# A minibinder against a Mesorhizobium N-acetyltransferase

The target was an N-acetyltransferase from Mesorhizobium, possibly just one domain of the protein. Its site combined a helical face, several strands and nearby loops, where acidic and basic side chains lay beside aromatic ones.

Target sequence: MTQPEAGTADDISIRLRRSLAGDLPAPVWADGFTMRTFQPADARAVHKLLTETLQKEEKNFDLWWAQHSSDAEYDPALWFVVDDAEGRLVAVALCWTGDYLKYLAVHPSARRNGLAEALLLHVFAVFKARGASRLDLKTKVVENANAIRLYRRHGMVEVDWNG

Starting binder, 85 residues: SEAFESALSTLLALAFILGDEEIRRELAEELRREGVDMSAEELLERFKRYQSAERAGVPHDPFTEEEKAKLRGIAERILERARRR

This is the structural model for those sequences.
Amino acid sequence: MTQPEAGTADDISIRLRRSLAGDLPAPVWADGFTMRTFQPADARAVHKLLTETLQKEEKNFDLWWAQHSSDAEYDPALWFVVDDAEGRLVAVALCWTGDYLKYLAVHPSARRNGLAEALLLHVFAVFKARGASRLDLKTKVVENANAIRLYRRHGMVEVDWNG
Amino acid sequence: SEAFESALSTLLALAFILGDEEIRRELAEELRREGVDMSAEELLERFKRYQSAERAGVPHDPFTEEEKAKLRGIAERILERARRR
């Protein structure tokens, strides 16, 4: 599970970038999981997932929702969620309009089904279709070592934050 | 920093998004008391630029380290008082 911008004080943050030029692999969705675009009614379930899977996420839902839904780069069309076969929201990828992946999270009960990979590939495809040349994220190196292996496997490379 | 961004994001959401008038008033008073030369509204606009620059990966930090320390302290004090209400 990854927190692109969170972690401990001693852990180093890096910025990773995927070039969106050329052909991109298509996402593959495991049987029993349905990806869909976020709707505001999903907000409580998304918030619950993030607080259960990430360090230092705002615990007060009303504040969390106000912060995110009022952000100038909020666009619910760039927020993607995955339901399991029982209709429970178990994974999320939340992006800002500035070609940036803010959150990528999978509930522990849904891990080992390729959901993080499928969401990441979906995000790349969406931003390419929007005309973006690249997609960025920031993440903590030690805390998110497994997620970083996933990112690097899918063509993300470390860049300086000034480009 | 992460603590700076978290505290400011929370404070400004309460003040401007949720419309808490006491928090807006307290913010203006604390900015003046600490000698931070900007209004609450200017702080909001500068914070938006801070977030946008961070996401875009451009080397532009609109705050000095001294300003960040003062603003973080202001936010934490106001938020602590608000939690007691």

The binder laid helix 1 along the target's Leu63, Ala66, Gln67 and Ser70, while the end of helix 3 reached the strands. All structures and binding effects here were computed, and only experiments could confirm them.

## Helix 1 and the tip of helix 3

The first mutant combined Glu5Met, Ser9Thr and Ala56Ser. Binder Glu5 had no steady contact, Ser9 grazed target Gln67, and Ala56 made a backbone hydrogen bond with target Arg134. The modelled interface deteriorated sharply. No reliable pose emerged, and no single change could be blamed.

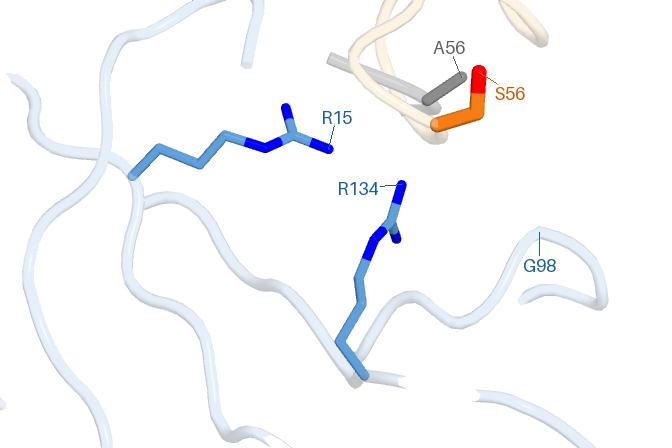
Ala56Ser near target Arg15, Gly98 and Arg134, with the old side chain gray, the new one orange and target residues blue. Only one of the repeated predictions is pictured each time, with dashes for its possible hydrogen bonds; some don't hold up in repeat predictions, and the text doesn't count them.

Next came Ala13Arg, Leu18Ile and Ala56Met. Ala13 had rested on target Gln67, Leu18 on Leu63 and Ala66, and Ala56 had bonded to Arg134. This mutant was predicted to bind far worse and could not be placed with confidence. Bulky replacements for the alanines may have crowded the interface, though the isoleucine could also have contributed.

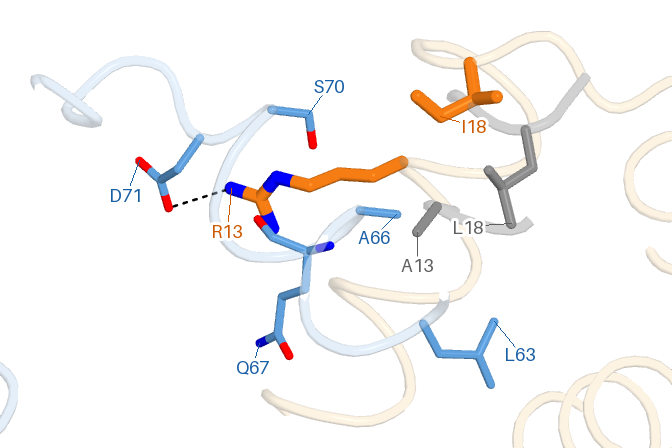
Ala13Arg and Leu18Ile beside target Leu63, Ala66, Gln67, Ser70 and Asp71.

## Binder position 55 and the target's strands

Arg55Gln was tested alone. The arginine had formed salt bridges with target Asp71 and Glu73, lain against Trp96 and Tyr100, and hydrogen-bonded through its backbone to Arg15. Predicted binding fell steeply, leaving no dependable pose. Shorter and neutral, glutamine probably could not bridge the carboxylates while covering the rings.

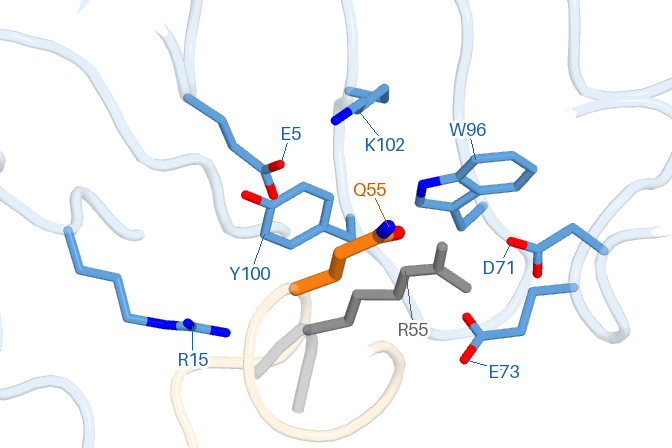
Arg55Gln, overlaid on the earlier pose, among target Arg15, Asp71, Glu73, Trp96 and Tyr100.

Another mutant joined Arg55Tyr with Leu14Ile and Pro59Ala, also replacing residues that packed against target Leu63 and Asn162, respectively. The modelled interface was much poorer, and its geometry uncertain. Losing the arginine's charge was a plausible cause, though not separable from the other changes.

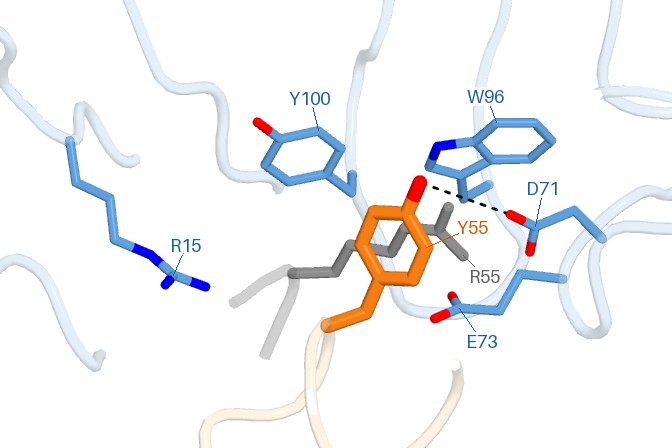
Arg55Tyr with target Arg15, Asp71, Glu73, Trp96 and Tyr100.

Arg55Met and Pro59Leu then replaced the same salt-bridging arginine and the proline lying on target Asn162. The pair was predicted to bind far worse, with no settled pose. Methionine could mimic arginine's aliphatic stem, but offered the carboxylates no partner.

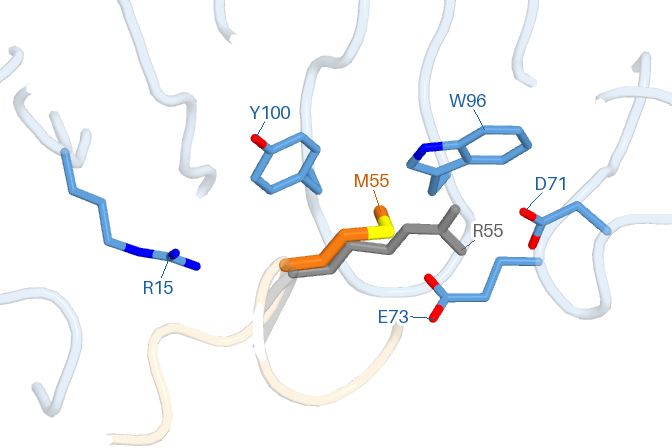
Arg55Met, superimposed on the earlier pose, near target Asp71, Glu73, Trp96 and Tyr100.

Arg55Lys came with Glu5Ile, at a position without steady contact, and Leu18Met, where leucine had met target Leu63 and Ala66. The modelled interface deteriorated severely, and no convincing placement was found. Lysine kept the charge but lacked the flat guanidinium group, suggesting that shape mattered too, although the accompanying changes clouded that inference.

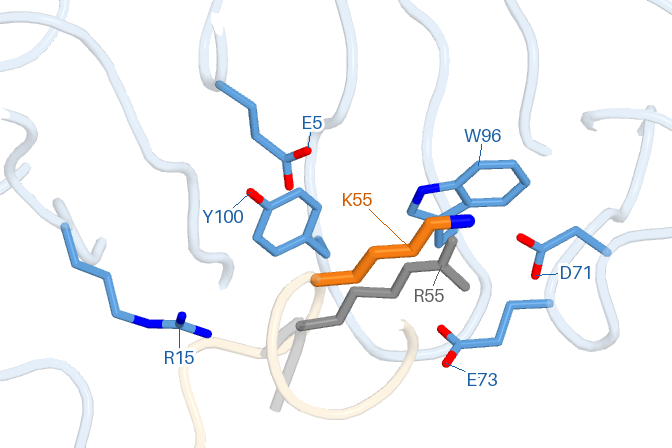
Arg55Lys, laid onto the earlier pose, beside target Asp71, Glu73, Trp96 and Tyr100.

## Along the target's helix

Leu14Phe, on its own, enlarged a side chain that packed against target Leu63. It was predicted to bind worse. Phenylalanine still reached Leu63, so the contacts did not explain the loss; perhaps the rigid ring fitted less snugly.

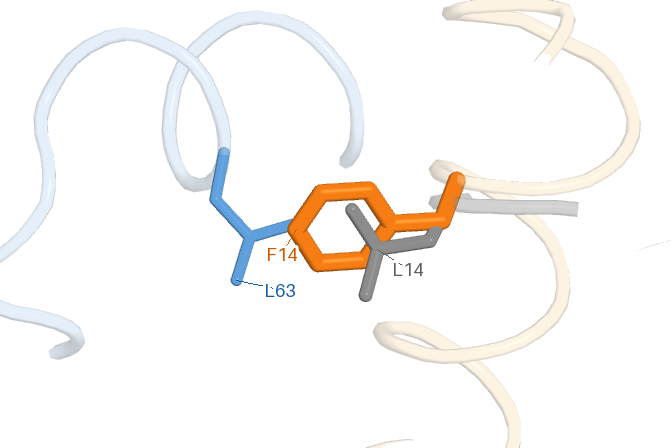
Leu14Phe against target Leu63.

Leu14Met was combined with Glu5Arg and Val58Ile. Leu14 had leaned on target Leu63, binder Glu5 had no stable partner, and Val58 brushed target Trp161. The modelled interface deteriorated. Met14 kept its contact and Ile58 grazed Asn162, while binder Glu54 gained packing against target Lys138. Arg5, however, sat close to that same lysine, so charge repulsion may have contributed.

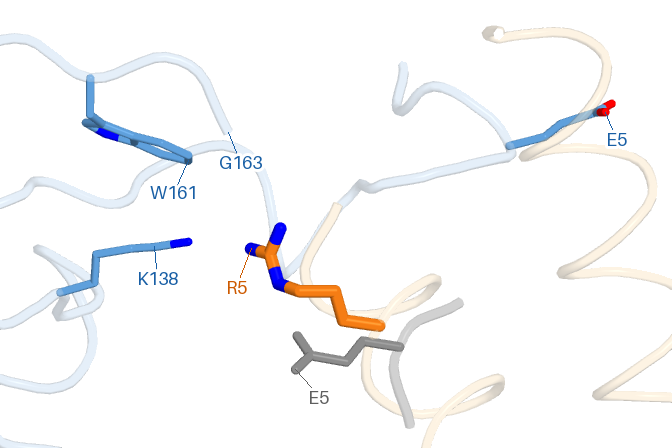
Glu5Arg near target Lys138, Trp161 and Gly163.

Ile17Lys replaced a hydrophobic residue that covered target Ala66 and Ser70. The modelled interface improved, and this mutant became the running best. Lys17 packed only against Ser70, but binder Thr10 gained packing with Gln67, and binder Arg83 in helix 4 now touched Leu63 and formed a salt bridge with target Glu58. Lysine may have suited this polar edge and let the binder settle differently.

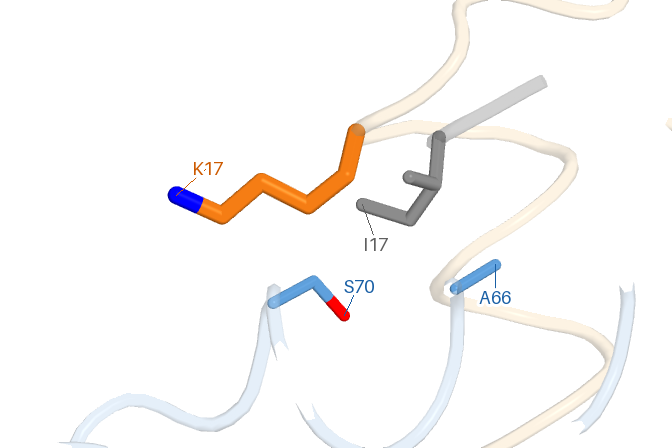
Ile17Lys beside target Ala66 and Ser70.

On that background, Ala13Met lengthened a residue that lightly touched target Ala66, Gln67 and Ser70. Predicted binding dropped drastically, and no trustworthy pose remained. As with the earlier arginine there, a long side chain probably held the helices apart.

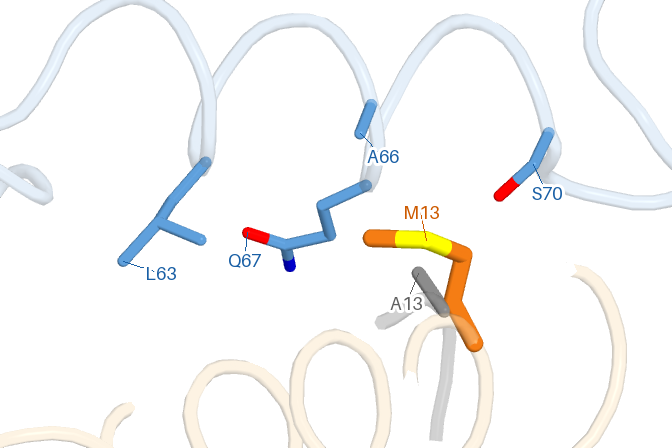
Ala13Met facing target Leu63, Ala66, Gln67 and Ser70.

The next mutant carried Ser6Asp, Pro62Tyr and Arg72Glu. Ser6 had skimmed target Gln67, while binder Pro62 and Arg72 had no lasting target contacts. It was predicted to bind better, and all three changes were carried forward. Asp6 lightly touched Gln67 and target Lys102, whereas Tyr62 and Glu72 stayed clear of the target. Attraction to Lys102 was conceivable, but such faint contacts could not assign the credit.

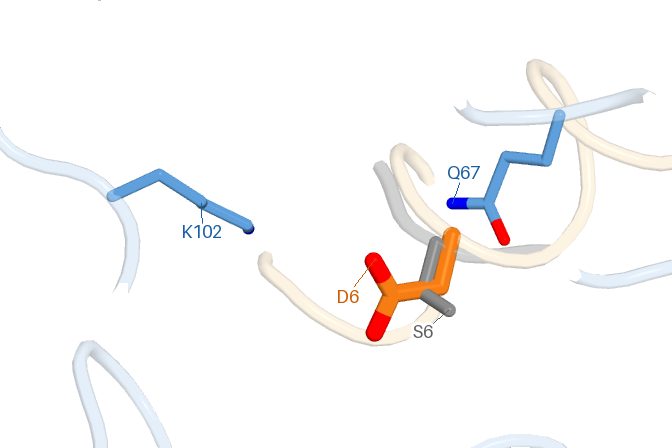
Ser6Asp near target Gln67 and Lys102.

## Helix 3 and the following loop

Ala56Gln, Gly57Ser and Val58Asp altered consecutive residues. Ala56 had made its backbone bond with target Arg134, Gly57 had grazed Arg15 and Trp161, and Val58 had grazed Trp161. The modelled interface deteriorated relative to the running best. Gln56 only brushed Gly98 and Arg134, Ser57 packed against Arg15, and Asp58 just reached Asn162. The backbone bond was gone, perhaps because larger side chains had shifted the turn.

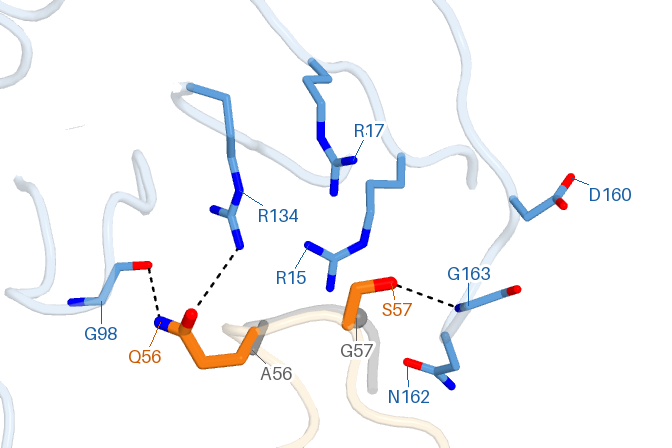
Gly57Ser and Ala56Gln near target Arg15, Gly98, Arg134 and Asn162.

Arg55Tyr was then tried alone, with the arginine still paired to target Asp71 and Glu73 and resting on Trp96 and Tyr100. The mutant was predicted to bind far worse. Tyrosine packed against all those residues, hydrogen-bonded to Asp71 and Trp96, and kept the backbone bond to Arg15; binder Gln51 also bonded to Asp71. These contacts apparently could not make up for the lost salt bridges.

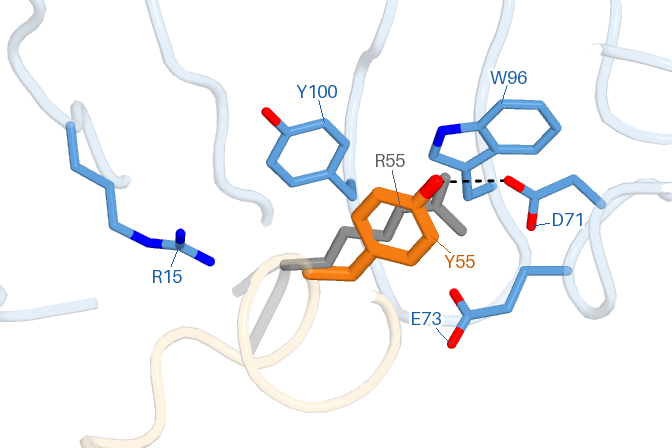
Arg55Tyr among target Arg15, Asp71, Glu73, Trp96 and Tyr100.

## The start of helix 1 and the binder's loops

Asp6Glu was paired with Gly57His. Asp6 had been in light contact with target Gln67 and Lys102, and Gly57 with Arg15 and Trp161. The modelled interface deteriorated greatly. Yet Glu6 gained a hydrogen bond to Gln67 and a salt bridge with Lys102, while His57 packed against Arg15, Asp160 and Trp161 and bonded to the Asp160 backbone. The contacts gave no explanation, though replacing glycine might have strained the loop.

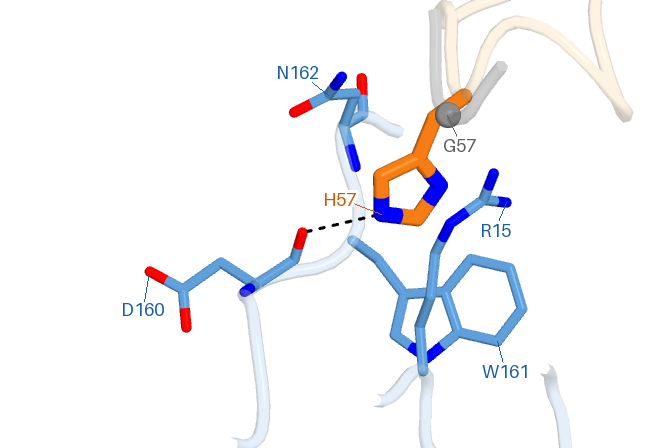
Gly57His against target Arg15, Asp160, Trp161 and Asn162.

Asp6Glu was also paired with Val36Ile, replacing the aspartate that skimmed target Gln67 and Lys102 and a loop valine with no steady contact. This mutant was predicted to bind better and became the running best. Glu6 made the same hydrogen bond and salt bridge, and Ile36 remained off the interface. Binder Ala13 packed against Gln67, while Arg83 lost its packing with Leu63. Glutamate's longer reach probably helped, which pointed to His57 as the previous mutant's liability, although neither change was tested alone.

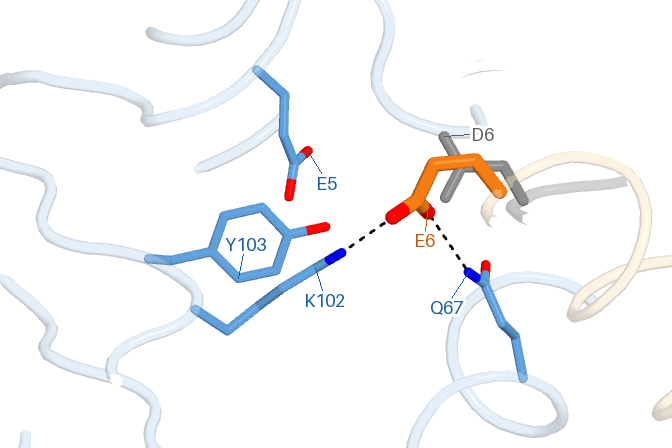
Asp6Glu with target Gln67, Lys102 and Tyr103.

## The interface as a whole

That last mutant was the best overall, carrying Ser6Glu, Ile17Lys, Val36Ile, Pro62Tyr and Arg72Glu. It was predicted to bind far better than the starting design, with a confidently modelled interface.

Final binder: SEAFEEALSTLLALAFKLGDEEIRRELAEELRREGIDMSAEELLERFKRYQSAERAGVPHDYFTEEEKAKLEGIAERILERARRR

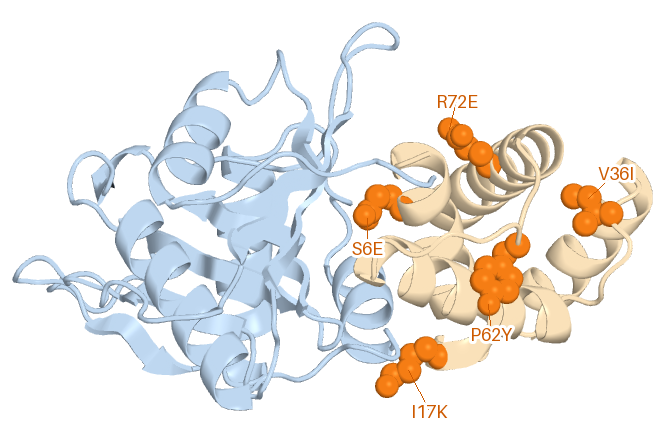
The final complex, with the target pale blue, the binder pale orange and side chains differing from the start as orange spheres.

At the target's strands, the predictions favored arginine at binder position 55, pairing with Asp71 and Glu73 while lying on Trp96 and Tyr100. Beside it, they favored Glu54 facing target Lys138, Ala56 bonding through its backbone to Arg134, and, more tentatively, glycine at 57.

Along the target's helix, they favored a small Ala13, leucines at 14 and 18 against target Leu63 and Ala66, and Lys17 beside Ser70. Binder Ser9, Thr10 and Glu6 supplied hydrogen bonds to Gln67, with Glu6 also reaching target Lys102 and Arg83 pairing with target Glu58.

The predictions argued against replacing Arg55, enlarging position 13 or putting phenylalanine at 14. On weaker evidence from combined changes, they also disfavored bulk at 56 and 57 and positive charge near target Lys138.